The target is a bacterial pyridoxamine 5'-phosphate oxidase N-terminal domain-containing protein.

Target sequence: MERLSVPPAIESRLRREWIAWFTTVRADGQPQPVPVWFLWEDGWFVIFSQPRTQKLRNIRANPRVSLHLNSDARGSEVVRFDGVAEIVPDGQPATAFPAMIEKYREGIRSLGMTPESFAREYSVQIRVRPTRLMHW

Starting minibinder: MNYKIIIIIIKIIVTIIKDILTIIRKAKVKEIKNDDKLNDDEKAERVEFVMLVTVQQQKNIQDEGDSEIEEVEKEEKKEKEKS

Predicted structure:
């Protein structure tokens, strides 16, 4: 599969910004955008979810997803990815991704957690292969 | 102008707002978990939503406070250079 080209300015945002809006689709066709933490690594998104969330049910029925970053009120700096999501069976925990832990160390602390307790609670690894980028 | 007192006040305000956000997060999580109209998947998703959004709000407040402190420090430096 050919790798999607991502401009360096957008890669910089993906490494810095905490929230992406992850849209999954219910079995009845209803799109549901929710905020997620994510790691951009080797051309993929890595997301950790609490178990038994609605997004996990949605992905199992329909792996087509969207990810977008926040824009400003003027519609500048728009970044949206189309992609295909996979729930990783027996996936490595968040603590096996040092870049994830470093990116979110402050956030994990704000939740009153350690990296280890975060990995226990957000135990389900999702990988998203981006297939299309739209940006402005 | 007492620039150090201003910086201390900014830090106190940031801390208070972040603590209020922690209280709000905990109250919202409890409300979601006790909502009999939600199934378990809906509860888990809404709890995750509240946790990530309130942590982002805490980050935004901290960043705004850091930016204000930086501006105060620049003003202090300008006044020292005039004397």
């Amino acid at each position: 599969m050919e790798r999607l080209s991502v401009p360096p300015a957008i890669e910089s945002r993906l490494r810095r910004e905490w929230i992406a809006w992850f849209t999954t689709v219910r079995a009845d066709g209803q799109p549901q955008p929710v905020p997620v933490w994510f790691l951009w690594e080797d051309g993929w998104f890595v997301i950790f979810s609490q178990p038994r969330t609605q997004k996990l049910r949605n992905i199992r029925a329909n792996p087509r997803v969207s990810l977008h970053l926040n824009s400003d009120a003027r519609g500048s700096e728009v970044v949206r990815f189309d992609g295909v999501a996979e729930i990783v069976p027996d996936g490595q925990p968040a603590t096996a991704f040092p870049a994830m832990i470093e990116k979110y160390r402050e956030g994990i602390r704000s939740l009153g957690m350690t990296p280890e307790s975060f990995a226990r609670e957000y135990s389900v690894q999702i990988r998203v292969r981006p297939t299309r980028l739209m940006h402005w | 102008m007492n620039y150090k007192i201003i910086i201390i006040i900014i830090k106190i305000i940031v801390t208070i707002i972040k603590d209020i956000l922690t209280i709000i997060r905990k109250a919202k999580v409890k409300e979601i978990k006790n909502d009999d109209k939600l199934n378990d998947d809906e509860k888990a998703e809404r709890v995750e939503f509240v946790m990530l959004v309130t942590v982002q709000q805490q980050k935004n407040i901290q960043d705004e406070g850091d930016s204000e402190i930086e501006e105060v420090e620049k003003e202090e430096k300008k006044e020292k250079e005039k004397s």

Every structure and effect described here comes from computational prediction rather than measurement.

## Step 1: Glu45

Mutating the binder's glutamate 45 to aspartate brings a predicted loss in complex formation. Glu45, on helix 2, packs against target Val34, Gln54 and Lys55, hydrogen-bonds to the backbone of Gln54 and Lys55, and forms a salt bridge with Lys55. Aspartate keeps only the Gln54 contacts, perhaps because it falls short in this pose. The starting sequence remains the working design.

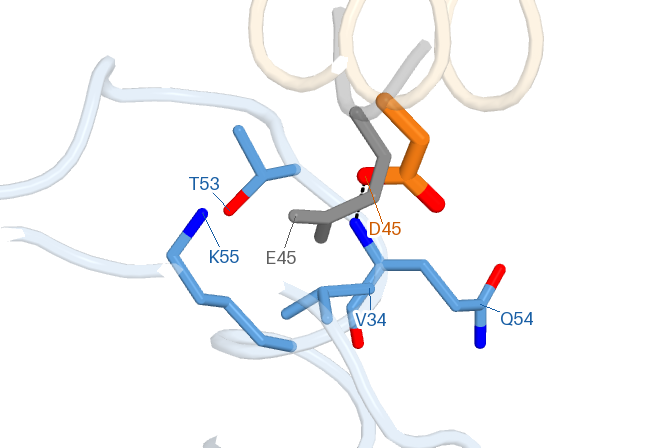
Glutamate 45 (gray) to aspartate (orange), with target Val34, Thr53, Gln54 and Lys55 in blue. These views use one predicted model apiece and draw its polar contacts as dashes; the text goes by what most predictions agree on, which may be fewer bonds.

## Step 2: Val47

The computed outcome of valine 47 to leucine is a large loss of binding. Valine only grazes target Gln50, and leucine finds no lasting partner. Nearby, binder Ala44 loses target Thr53, while binder Glu45 loses target Val34 and the Lys55 backbone, suggesting that the added bulk unseats helix 2.

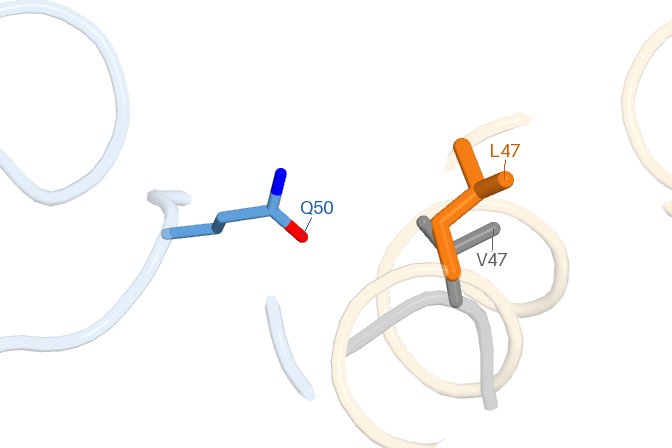
Valine 47 to leucine, beside target Gln50.

## Step 3: Glu45

Glutamate 45 to arginine is predicted to strongly disfavor complex formation. No reliable bound arrangement emerges. Repulsion is a plausible cause, since a positive charge replaces the acid paired with target Lys55.

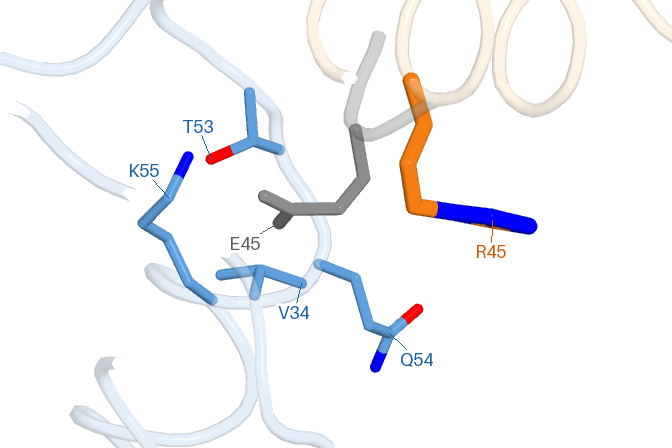
Glutamate 45 to arginine, near target Gln54 and Lys55.

## Step 4: Ala44

Applied to this binder, alanine 44 to glycine is predicted to benefit binding. Alanine rests against target Thr53, which glycine only brushes. Binder Asp41 and Glu48 now pack against Thr53 instead, and Glu48 also against target Gln50, though Asp41 stops packing against target Arg57. Removing the methyl group may let these neighbors settle closer. Gly44 joins the working design.

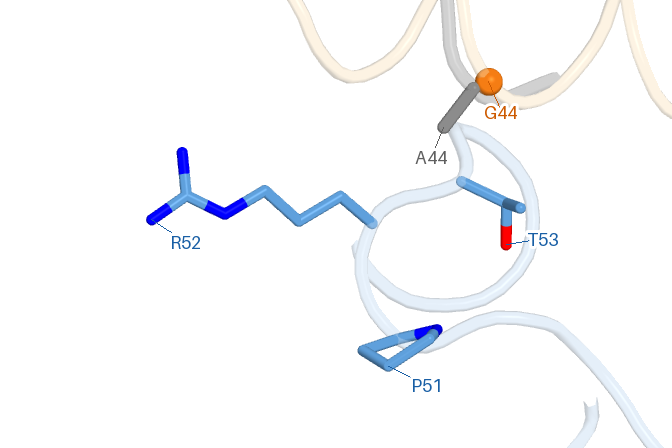
Alanine 44 to glycine, beside target Pro51, Arg52 and Thr53.

## Step 5: Phe49

Phenylalanine 49 to glutamine makes no real difference to predicted complex formation. Both side chains lie against target Pro35, so that contact apparently needs no aromatic ring. The working design keeps Phe49.

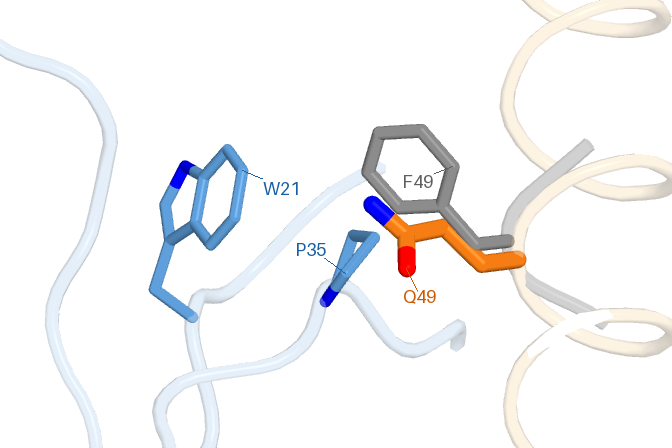
Phenylalanine 49 to glutamine, near target Trp21 and Pro35.

## Step 6: Glu45

With Gly44 in place, the outcome of glutamate 45 to aspartate is again a predicted loss of binding. This time the backbone hydrogen bonds and salt bridge survive, but packing shifts from target Val34 and Lys55 to Thr53. The lost packing may explain the cost, and Glu45 stays.

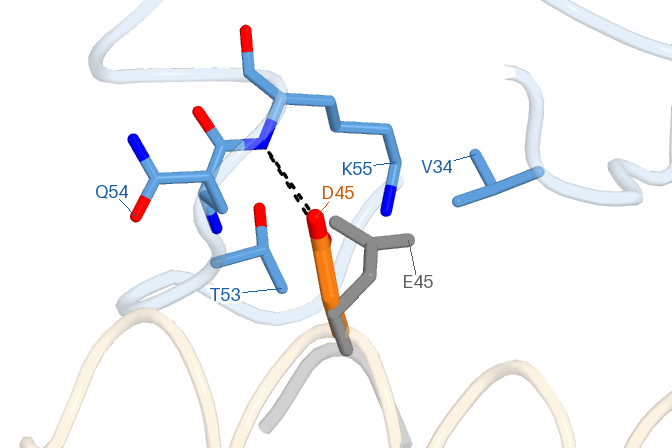
Glutamate 45 to aspartate, among target Val34, Thr53, Gln54 and Lys55.

## Step 7: Val55

Valine 55 to alanine is expected to favor complex formation. Valine, further along helix 2, presses against target Trp18, Gly107, Ser110 and Leu111, a patch that alanine only skims. Binder Gln58 gains a hydrogen bond to target Ser110 and binder Arg25 packs against target Leu111, although Glu48 gives up the packing gained in step 4. A smaller side chain may let the surrounding residues approach. Ala55 is carried forward.

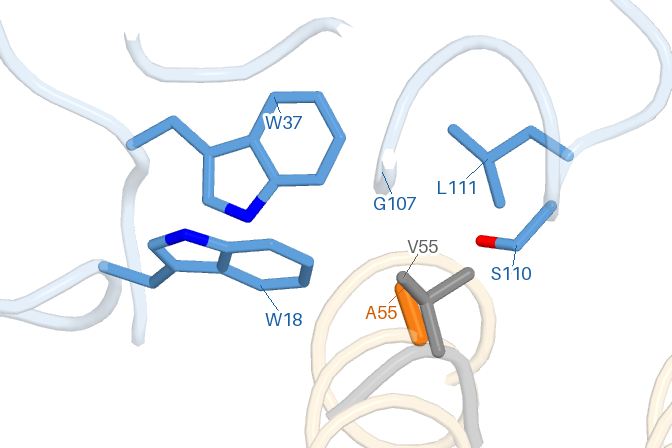
Valine 55 to alanine, facing target Trp18, Trp37, Gly107, Ser110 and Leu111.

## Step 8: Phe49

In the updated working design, phenylalanine 49 to glutamine is predicted to be detrimental to binding. The ring now touches target Trp21 as well as Pro35, and glutamine retains only Pro35. Unlike in step 5, there is an aromatic contact to lose, which probably explains the difference.

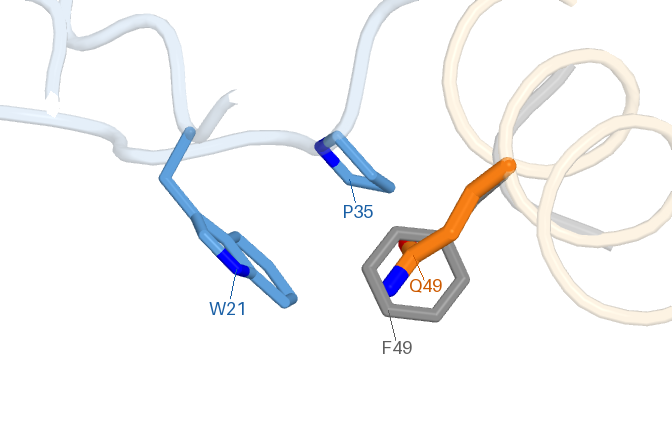
Phenylalanine 49 to glutamine, beside target Trp21 and Pro35.

## Step 9: Glu48

Glutamate 48 to threonine has little consequence for modelled complex formation. Glutamate bonds to the backbone of target Gln50, pairs with Lys55 and leans on Tyr122, whereas threonine only hydrogen-bonds to Gln50. The contacts do not explain why this costs so little. Glu48 stays.

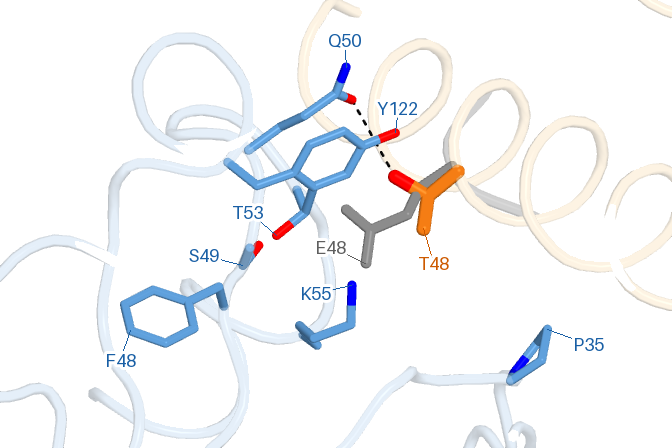
Glutamate 48 to threonine, near target Gln50, Lys55 and Tyr122.

## Step 10: Glu45, Phe49, Met51 and Leu52

This step combines glutamate 45 to aspartate, phenylalanine 49 to glutamine, methionine 51 to glutamine and leucine 52 to phenylalanine. The predicted outcome is a gain in binding.

Binder Gln51 keeps methionine's contact with target Leu111, and its amide adds hydrogen bonds to target Gln50 and Tyr122. Binder Phe52 covers target Val36 and Trp37, as leucine does, and its larger ring also reaches Tyr122. Binder Asp45 preserves glutamate's polar bonds and the contact with target Val34, while binder Gln49 loses target Trp21. Binder Glu48 adds a hydrogen bond to target Ser49 and packing against Gln50.

The new contacts around Tyr122 are suggestive, but no single mutation can be credited. All four enter the working design.

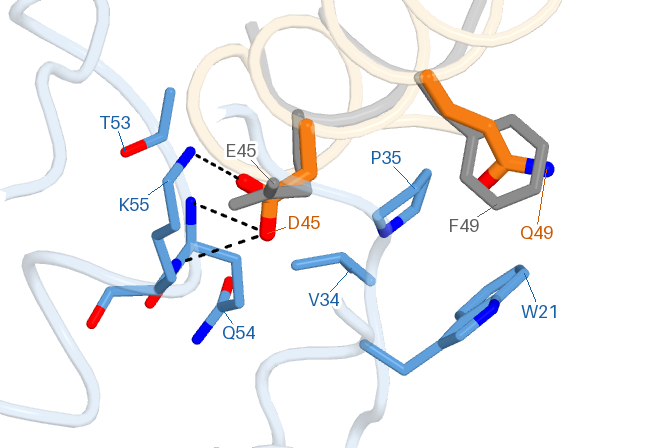
Glutamate 45 to aspartate and phenylalanine 49 to glutamine, with target Trp21, Val34, Pro35 and Lys55.

## Step 11: Asp45

Aspartate 45 to leucine is expected to strongly disfavor complex formation. The binder can no longer be placed with confidence. Leucine is similar in size, but its side chain cannot accept hydrogen bonds from the target backbone or pair with target Lys55, which points to the carboxylate as the essential feature.

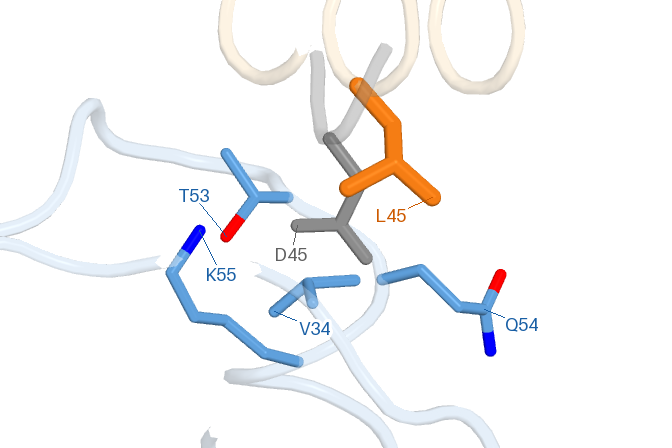
Aspartate 45 to leucine, near target Val34, Gln54 and Lys55.

## Step 12: Ala55

Alanine 55 to lysine is predicted to be highly detrimental to binding. Alanine sits lightly against target Trp18, Trp37, Gly107 and Ser110, while the lysine variant has no dependable docked position. A long, charged chain probably cannot be accommodated there.

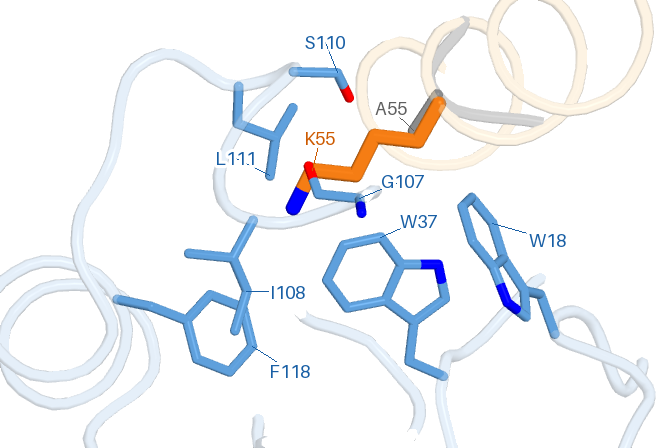
Alanine 55 to lysine, overlaid on the working design's pose near target Trp18, Trp37 and Leu111.

## Step 13: Glu48

Glutamate 48 to arginine brings a large computed loss in complex formation. Glutamate engages target Ser49, Gln50, Lys55 and Tyr122; with arginine, the binding mode is uncertain. Since threonine is tolerated in step 9, added bulk or positive charge near Lys55 seems a likelier cause than the missing salt bridge alone.

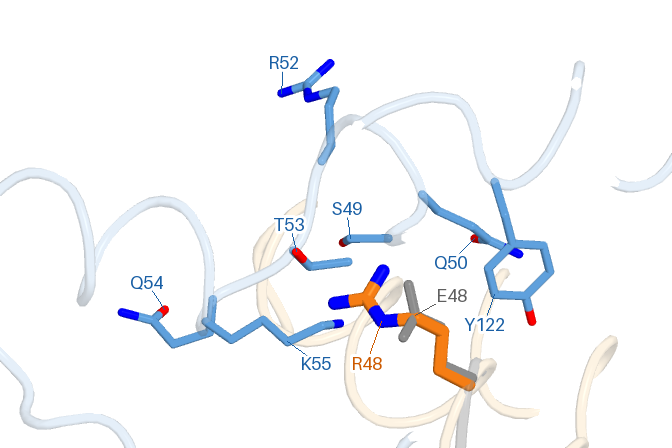
Glutamate 48 to arginine, overlaid on the working design's pose near target Gln50, Lys55 and Tyr122.

## Step 14: Asp45

The modelled outcome of aspartate 45 to glutamate is no real change in binding. Both acids reach target Val34, bond to the backbone of Gln54 and Lys55, and make the salt bridge. Aspartate therefore seems not to drive the gain in step 10, and the preferred length appears to depend on the surrounding sequence. Asp45 stays.

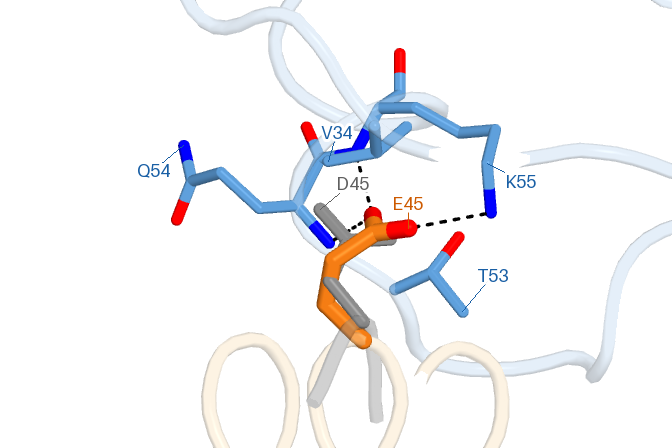
Aspartate 45 to glutamate, among target Val34, Thr53, Gln54 and Lys55.

## Step 15: Asp41, Asp45, Ala55 and Gln58

Together, aspartate 41 to glutamate, aspartate 45 to phenylalanine, alanine 55 to valine and glutamine 58 to asparagine are predicted to strongly disfavor complex formation. There is no trustworthy structure to inspect. Losing the acid at 45 is a suspect, but the other mutations restore bulk at 55 and alter the partners of target Arg57 and Ser110, so the blame cannot be assigned.

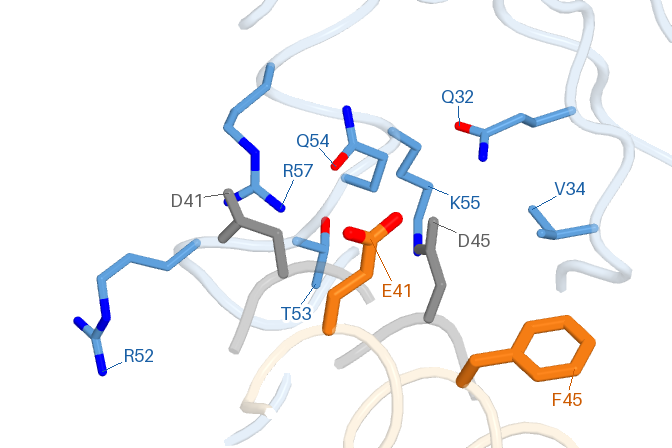
Aspartate 41 to glutamate and aspartate 45 to phenylalanine, near target Gln54, Lys55 and Arg57.

## Step 16: Gln62

Glutamine 62 to histidine is predicted to be neutral for binding. Either residue only grazes target Glu106. Binder Asp40 stops packing against target Arg52, and binder Gln58 loses its bond to target Ser110, at no evident cost. The mutation is not kept.

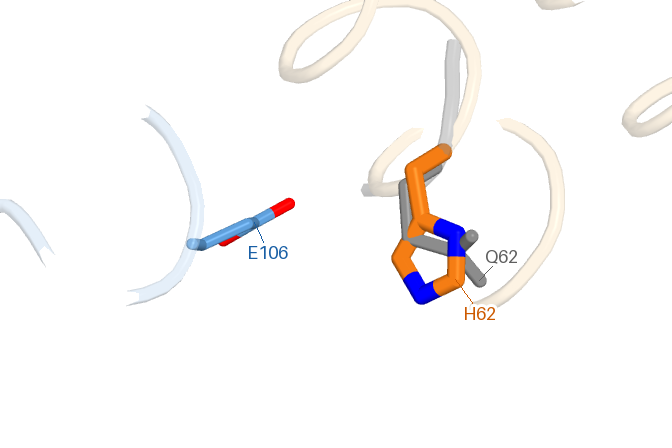
Glutamine 62 to histidine, beside target Glu106.

## Step 17: Ala55

For alanine 55 to tyrosine, the predicted consequence is a large loss in complex formation. Where alanine makes glancing contact, tyrosine packs against target Trp18, Trp37, Glu106, Gly107 and Ser110 and hydrogen-bonds to Glu106. However, binder Gln51 and Gln58 lose their bonds to target Gln50 and Ser110, respectively. The ring may wedge the helix out of position despite its own contacts.

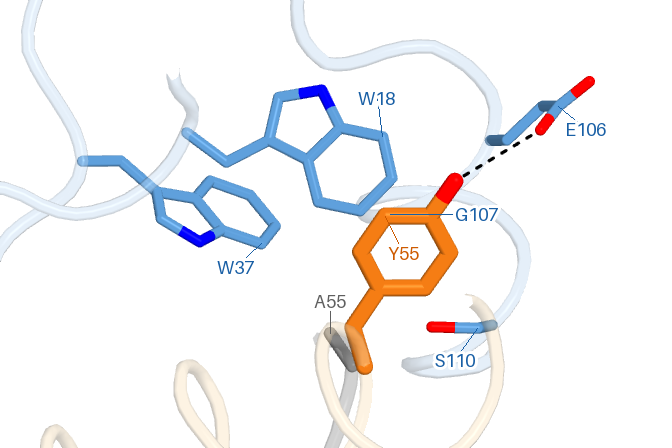
Alanine 55 to tyrosine, facing target Trp18, Trp37, Glu106 and Ser110.

## Step 18: Arg25

The expected outcome of arginine 25 to leucine is a loss of binding. Arginine reaches from helix 1 to bond with the backbone of target Ser110 and lie against Leu111. Leucine cannot make that bond and scarcely reaches Leu111, which likely outweighs the packing gained along helix 2.

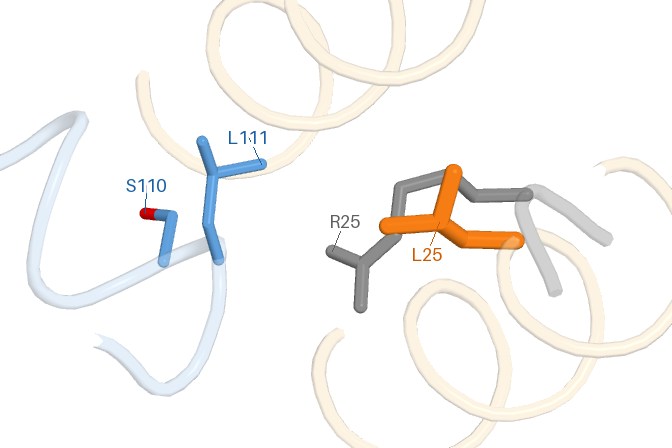
Arginine 25 to leucine, near target Ser110 and Leu111.

## Step 19: Glu42

Glutamate 42 to glutamine leaves predicted complex formation essentially unaffected. Both residues make only marginal contact with target Gln54, so this charge seems dispensable. Binder Asp45 loses target Val34 without apparent penalty. The working design is unchanged.

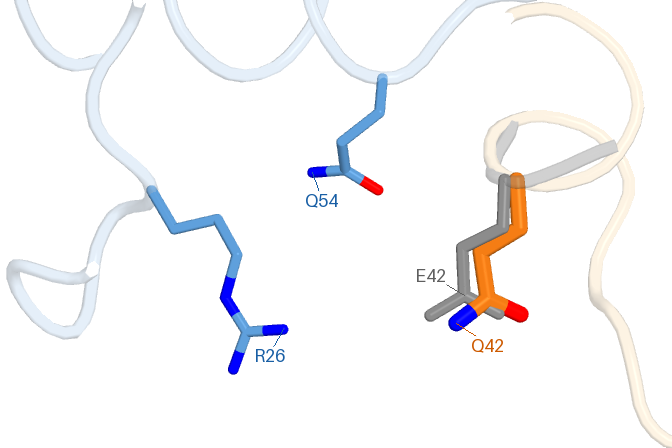
Glutamate 42 to glutamine, near target Arg26 and Gln54.

## What the target wants

The best design comes from step 10 and is predicted to bind far better than the start, with a confidently modelled interface. It carries Gly44, Asp45, Gln49, Gln51, Phe52 and Ala55.

Final sequence: MNYKIIIIIIKIIVTIIKDILTIIRKAKVKEIKNDDKLNDDEKGDRVEQVQFVTAQQQKNIQDEGDSEIEEVEKEEKKEKEKS

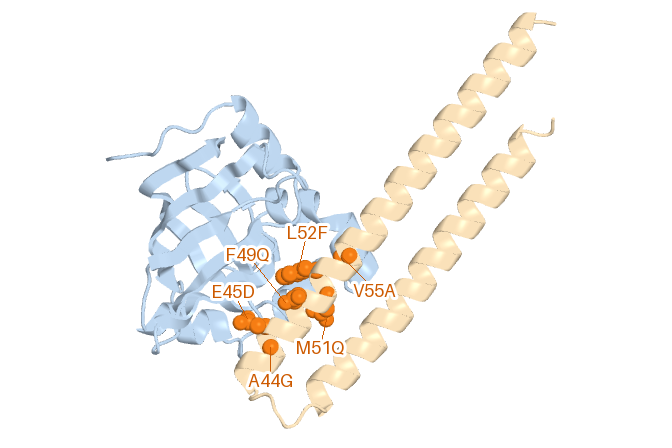
The final complex, with the target pale blue, the binder pale orange and the mutated side chains as orange spheres.

The predictions favor an acidic face on helix 2, with binder Asp40 meeting target Arg52, Asp41 meeting Arg57, and Asp45 and Glu48 meeting Lys55. Position 45 needs a carboxylate, of either length in the final setting, while 48 tolerates threonine in an earlier one.

They also favor small residues where the helix seems to run close to the target: glycine at 44 and alanine at 55. Between these, polar Gln51 and aromatic Phe52 engage target Tyr122, though they are supported only as part of a combination. Gln49 belongs to that combination but offers no advantage alone. From helix 1, the long hydrogen-bond donor Arg25 is preferred over leucine.

The changes to avoid, by these predictions, are arginine at 45 or 48, a hydrophobic residue at 45, leucine at 47 and bulk at 55, even when that bulk adds contacts.